The target was a lipocalin-like domain-containing protein from Pedobacter.

Target sequence: MKFLSMILVICLYFSNTKAQEVNYQSIKGSWEYKSPKGKTKLTYKFDVDNKFTSLTEHKEKELQAEGMYEFDKKDDLDRLKLTLTDKANSNQSQILYHFIKFAGADTLKIQSVNDKQTKWLPERRRNTMIFVRKKEKPKE

Starting nanobody, numbered sequentially along the chain: QLQLVESGGGLVQAGGSLRLSCTASGSTYIMGWFRQGPGKEREFVAYIFVNVFYTYYADSVKGRFTISRDNAKNTLYLQMNSLKSEDTAVYYCAATDITTDTPPVWGKGTRVTVSS

The structures and the effect of every mutation were inferred from computational predictions rather than measured.

The first mutant combined V50D and F53L, and its predicted binding was greatly reduced relative to the starting template. Binder V50 had only grazed target L96, while F53 had rested against target T85, D86 and Q94. The mutant could not be placed reliably on the target, so there were no new contacts to show whether the added charge or the lost ring mattered more.

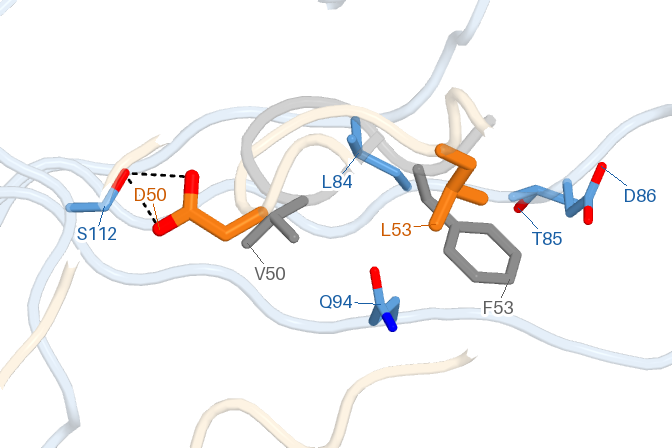
V50D and F53L near target L84, T85, D86 and Q94, with old side chains in gray, new ones in orange and target residues in blue. These views use one predicted model apiece and draw its polar contacts as dashes; only those that persist from model to model count as bonds in the text.

T100G with T102G improved predicted binding, and this mutant became the template. Binder T100 had hydrogen bonded to target T40, whereas G100 only brushed that area; position 102 had no stable contact before or after. The backbone of binder T99 now bonded to target T40, and binder Y54 engaged target K61, although binder Y29 left target L42. Glycine's flexibility may have let the loop settle better, but neither mutation was tested alone.

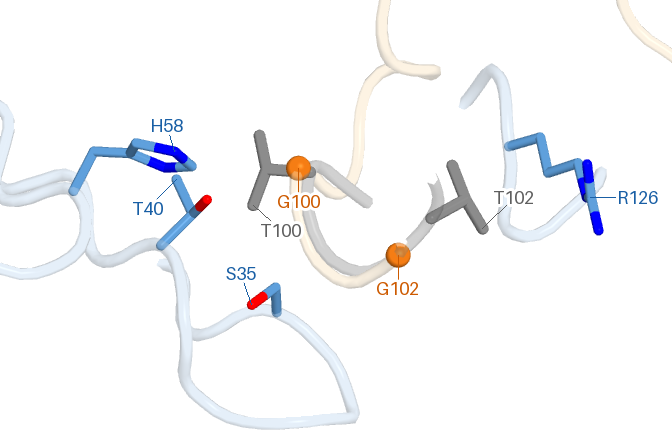
T100G and T102G with target S35, T40, H58 and R126.

For F49L, the predicted effect was negative. The binder's phenylalanine had spanned T56, H58 and L63 on the target's strands, but leucine reached only L63, and binder Y54 also lost its hold on target K61. Both side chains are hydrophobic, so the breadth of an aromatic ring probably mattered on this surface. F49 was kept.

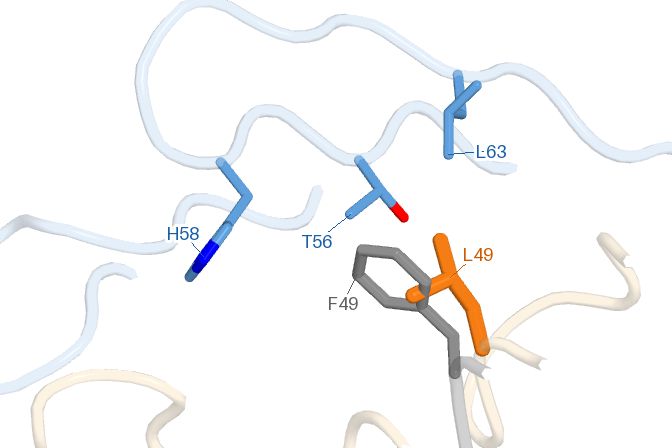
F49L beside target T56, H58 and L63.

Introducing F53Q, I98D and T99L together sharply reduced predicted binding. In the template, binder F53 lay on the patch around target L84, I98 lay along target R126 to M129, and T99 touched target P36. No dependable bound arrangement emerged for the mutant. Making two hydrophobic contact residues polar was a plausible cause, though the individual effects could not be separated.

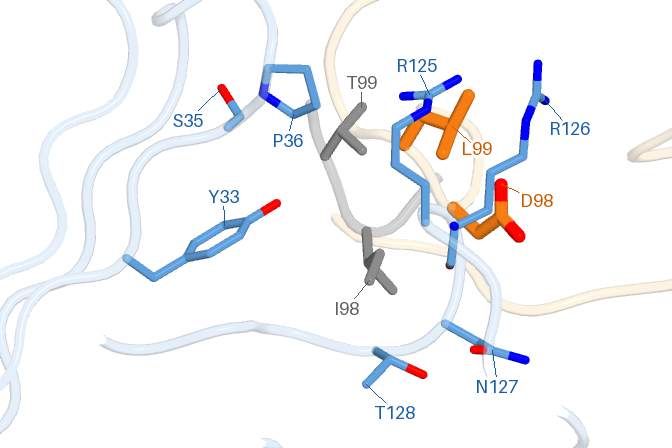
I98D and T99L laid onto the template's pose, near target Y33, P36 and R125 to T128.

The pair N51S and Y54L had a strongly negative predicted effect. Binder N51 had made just a glancing contact with target L96, whereas Y54 had hydrogen bonded to target K61 and leaned on both K61 and L63. Leucine has neither tyrosine's ring nor its hydroxyl, which may have contributed, but the mutant's placement was too uncertain to confirm this.

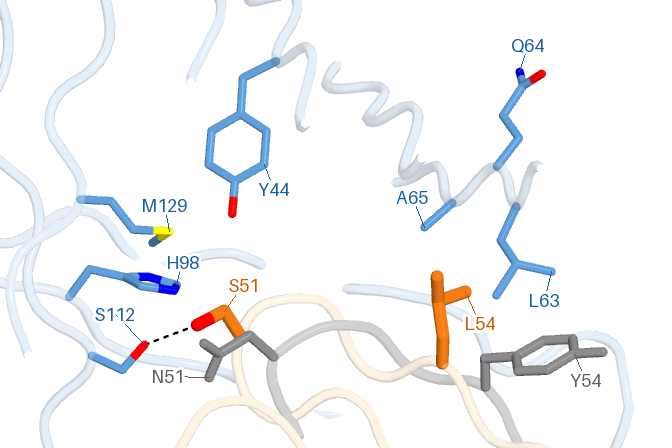
N51S and Y54L with target Y44, L63, A65 and S112.

With I30T, Y47D and I98T, predicted binding fell far below that of the template. Binder I30 had sat against target H58, Y47 had skimmed target K61, and I98 had covered target R126 to M129. The mutant had no well-defined binding position. Threonine keeps isoleucine's branching but offers less nonpolar surface, so two contacts may have weakened just as a charge was added.

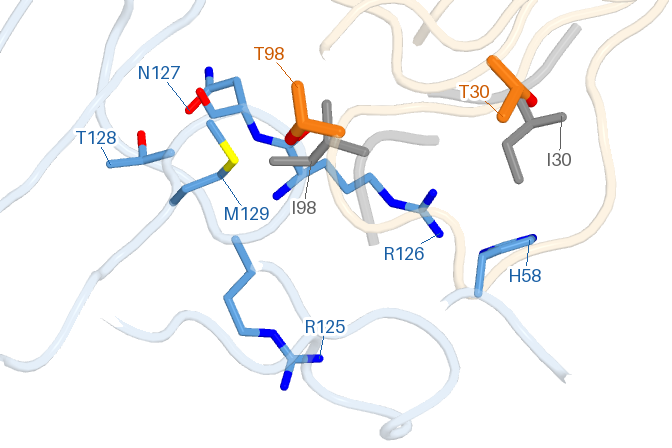
I30T and I98T with target H58 and R125 to M129.

Another mutant carried Y47R, D97S and I98T, and the predicted effect was strongly negative. Binder D97 had formed a salt bridge with target R126, which neutral serine cannot do, and I98 had rested on the same target segment. Arginine at binder position 47 might also have been repelled by target K61. Without a trustworthy model of the complex, these remained possibilities.

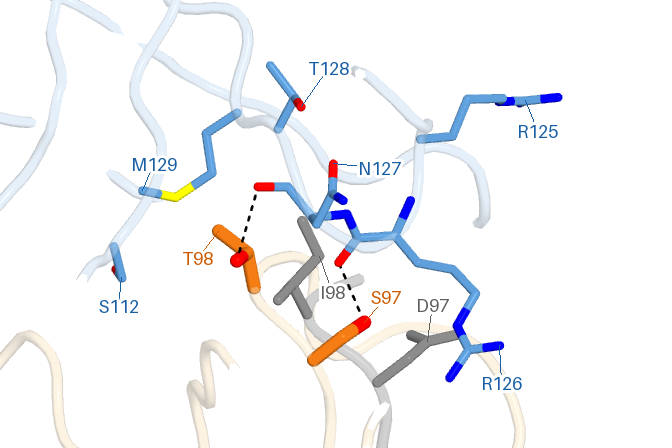
D97S and I98T with target S112 and R125 to M129.

I98G combined with T99I left predicted binding essentially unchanged. Glycine gave up nearly all of binder I98's contact with target R126 to M129. Meanwhile I99, in place of a threonine that had touched target P36, nestled against target Y33, T40, L42 and M129 and made a main-chain hydrogen bond with target R126. The new isoleucine seemed to compensate for the old one, suggesting that either position could supply hydrophobic bulk. The template was retained.

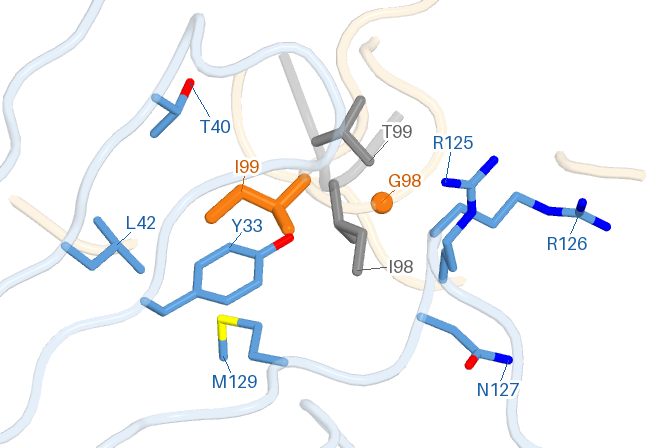
I98G and T99I among target Y33, T40, L42, R126 and M129.

Predicted binding dropped steeply for the combination of Y54H, D97N and I98E. These mutations altered the binder's partner for target K61 and L63, neutralized its salt bridge to target R126, and put a charge where isoleucine had met target M129. No reliable complex was obtained, so the loss could not be assigned to one change. Offering an acid one position along was evidently not enough to rescue this combination.

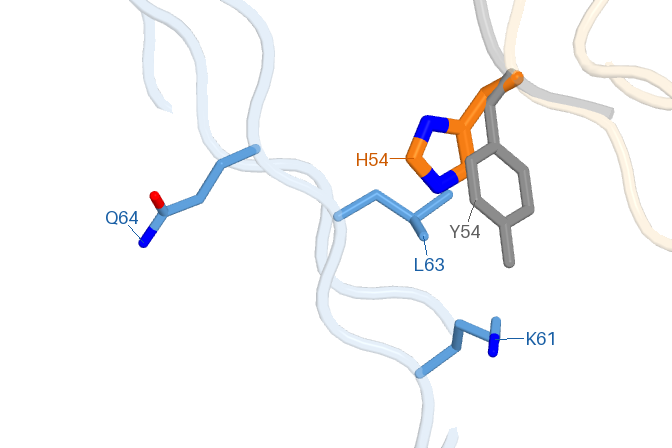
Y54H laid onto the template's pose, beside target K61, L63 and Q64.

On its own, F53L was about neutral for predicted binding and was not carried forward. Leucine kept the contacts with target L84 and Q94 while giving up T85 and D86. Elsewhere, binder Y54 lost its hydrogen bond to target K61, and binder S27 settled against target N127. A smaller hydrophobic residue apparently sufficed here. This pointed to V50D as the likelier problem in the first mutant, although the template had changed since then.

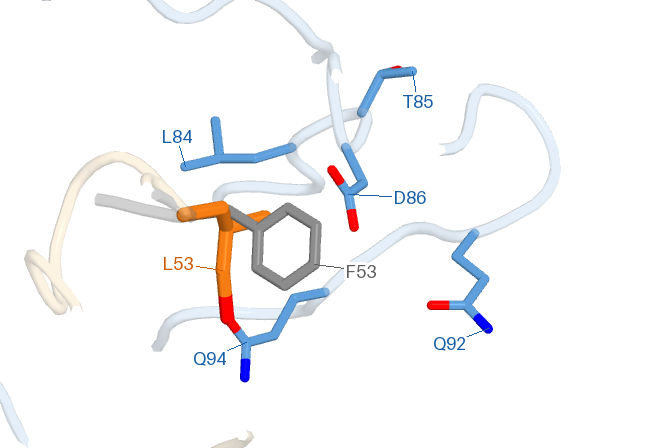
F53L with target L84, T85, D86, Q92 and Q94.

Y54V together with I98Y reduced predicted binding. Binder V54 touched target L63 and A65 but no longer reached K61. Y98 kept the contacts along target R126 to M129 and added hydrogen bonds to target Y33, S112 and R126, while binder T99 lost its backbone bond to target T40. The losses may have outweighed the gains, a reminder that extra hydrogen bonds in a model need not mean a better design.

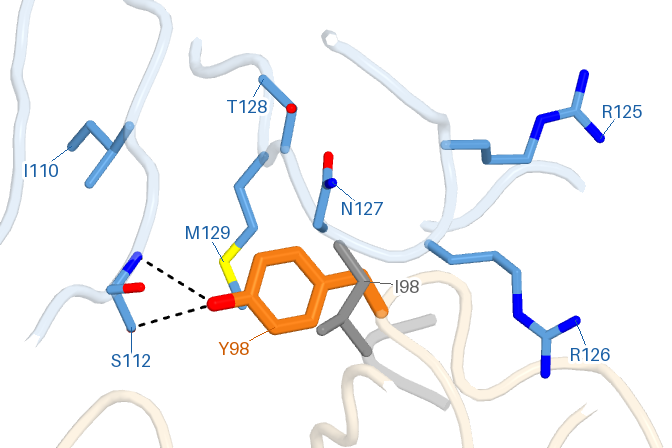
I98Y with target I110, S112 and R125 to M129.

S27T, Y29L and D97S came next; their predicted effect was strongly positive, and the mutant became the template. Binder T27 rested on target S112, where serine had only grazed target N127. L29 kept tyrosine's contact with target T40 but not with T56, which now hydrogen bonded to binder N51. S97 still touched target R126 without the salt bridge, and binder I98 gained a main-chain bond to that arginine. A smaller residue at position 29 may have allowed a closer fit, but this mutant alone could not apportion the credit.

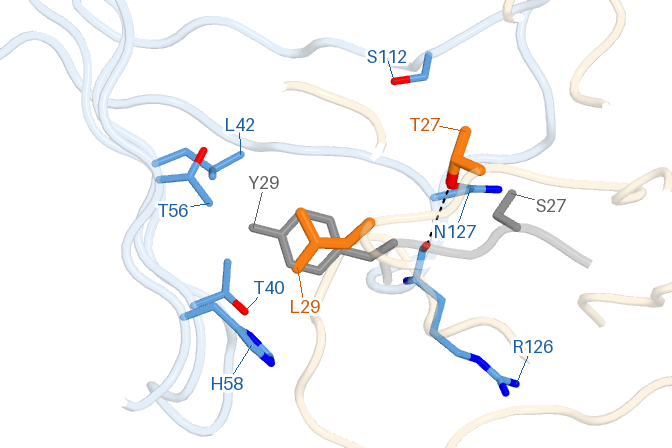
S27T and Y29L with target T40, T56, S112 and N127.

Adding N51Y and D101Y to the new template greatly reduced predicted binding. Binder Y51 traded the hydrogen bond to target T56 for contacts with target Y44, S54, L96, H98 and S112, and the nanobody shifted on the target. Binder D101 had hydrogen bonded to target S35 and the backbone of K37 and K39, whereas Y101 merely lay against target P36 and K37. Either the displacement or the loss of this polar network could have been responsible.

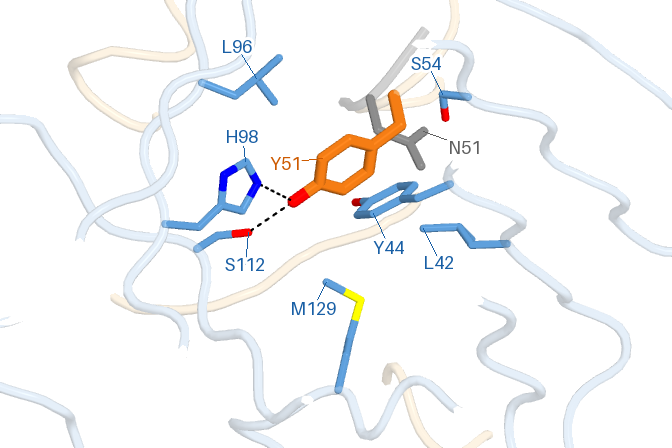
N51Y among target Y44, S54, L96, H98 and S112.

The single mutation D101Q had a large negative predicted effect. Glutamine still touched target K37 but made none of aspartate's hydrogen bonds to the target loop from S35 to K39, and binder N51 lost its bond to target T56. A short, negatively charged side chain probably suited this lysine-rich loop, where a carboxylate can accept hydrogen bonds from serine and backbone amides. That would explain why neither glutamine nor tyrosine reproduced the network. D101 stayed.

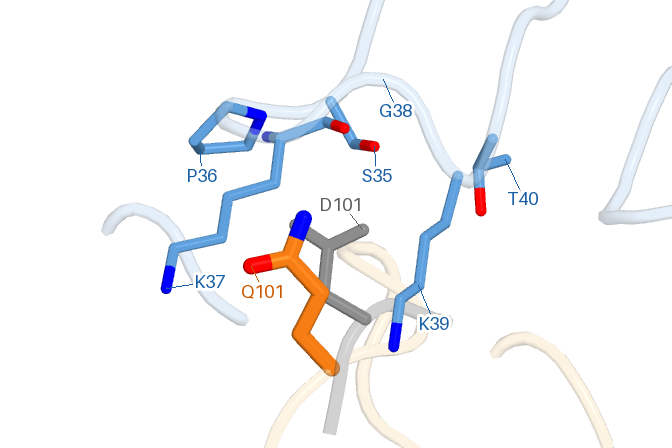
D101Q beside the target segment from S35 to T40.

S97D, which restored the original aspartate, improved predicted binding and was adopted into the template. Both residues lay against target R126, and binder I98 lost its main-chain bond to that residue, so the contacts did not explain the gain. Charge attraction was a reasonable guess, although no salt bridge was seen this time. The result implied that the earlier triple mutant owed its advantage to S27T, Y29L or both, and that D97S had been a passenger.

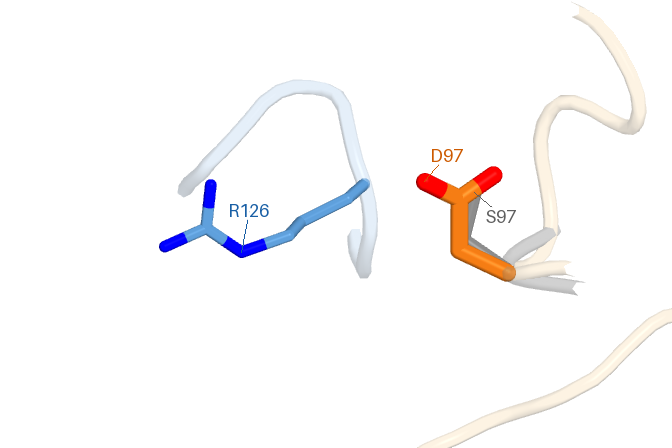
S97D next to target R126.

With T99F, predicted binding was much reduced. Phenylalanine preserved the binder's contact with target P36 and its backbone bond to target T40, and it also reached target Y33, S35, R125 and R126. These contacts gave no clear reason for the decline. Since isoleucine had been tolerated here alongside G98, a large ring next to I98 may have crowded the site. T99 was retained.

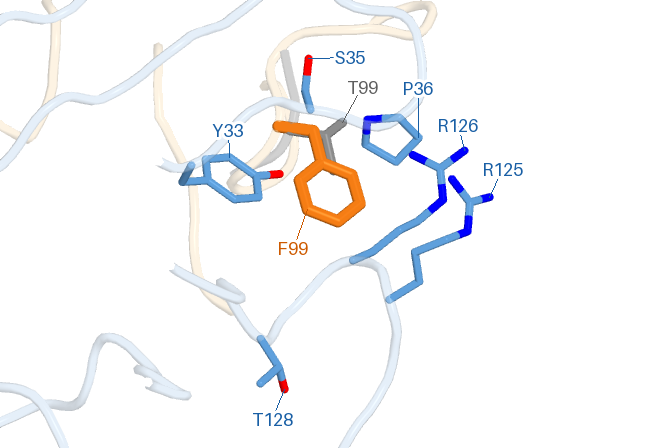
T99F among target Y33, S35, P36, R125 and R126.

T27S paired with F49Y made no appreciable difference to predicted binding, and the template stood. Binder T27 had touched target S112 and bonded to the backbone of target R126; serine bonded to the backbone of S112 instead. Y49 stayed on target H58 and L63, losing T56 but adding a hydrogen bond to H58, while binder L29 moved from target T40 to H58. The result fitted a preference for an aromatic ring at position 49 and a small hydroxyl residue at 27, though opposing effects could have cancelled.

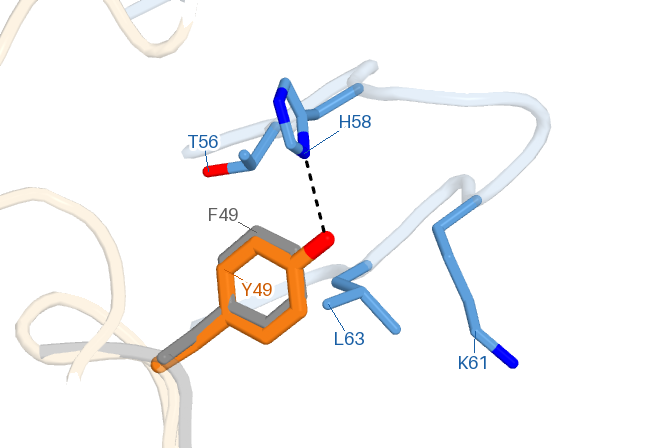
F49Y with target T56, H58, K61 and L63.

The best design overall carried S27T, Y29L, T100G and T102G. Its predicted binding was greatly improved over the start, and its interface was modelled with confidence.

Final sequence: QLQLVESGGGLVQAGGSLRLSCTASGTTLIMGWFRQGPGKEREFVAYIFVNVFYTYYADSVKGRFTISRDNAKNTLYLQMNSLKSEDTAVYYCAATDITGDGPPVWGKGTRVTVSS

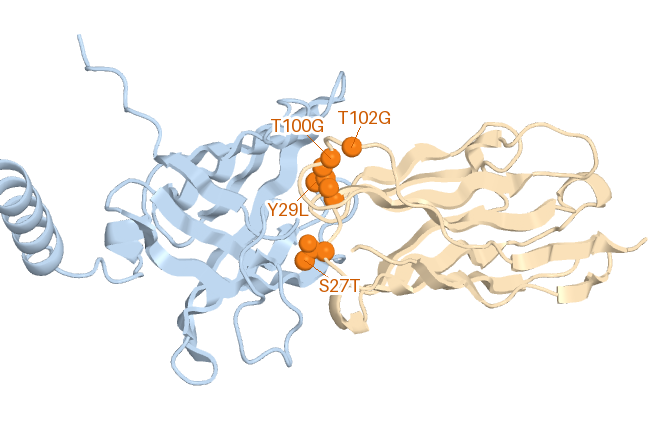
The final complex, with the target in pale blue, the binder in pale orange and the changes S27T, Y29L, T100G and T102G as orange spheres.

Against this target, the predictions favored aspartates facing its basic loops. The clearest case was binder D101, hydrogen bonded to target S35, K37 and K39, followed by D97 beside target R126. Between them, the models preferred a moderately sized hydrophobic residue near target M129, supplied by I98 or, with glycine at 98, by I99. Glycines at binder positions 100 and 102 were favorable as a pair.

On the target's strands, the favored binder had an aromatic ring at 49 over target H58 and L63, and phenylalanine or leucine at 53 against target L84 and Q94. It also kept Y54 on target K61 and L63, although that position was only ever changed alongside others. Threonine at binder 27 near target S112 and leucine at 29 near target T40 were favored together. The predictions argued against replacing D101, shrinking F49 to leucine, placing phenylalanine at 99 beside I98, or making several hydrophobic contact residues polar at once, and more tentatively against an acid at binder position 50.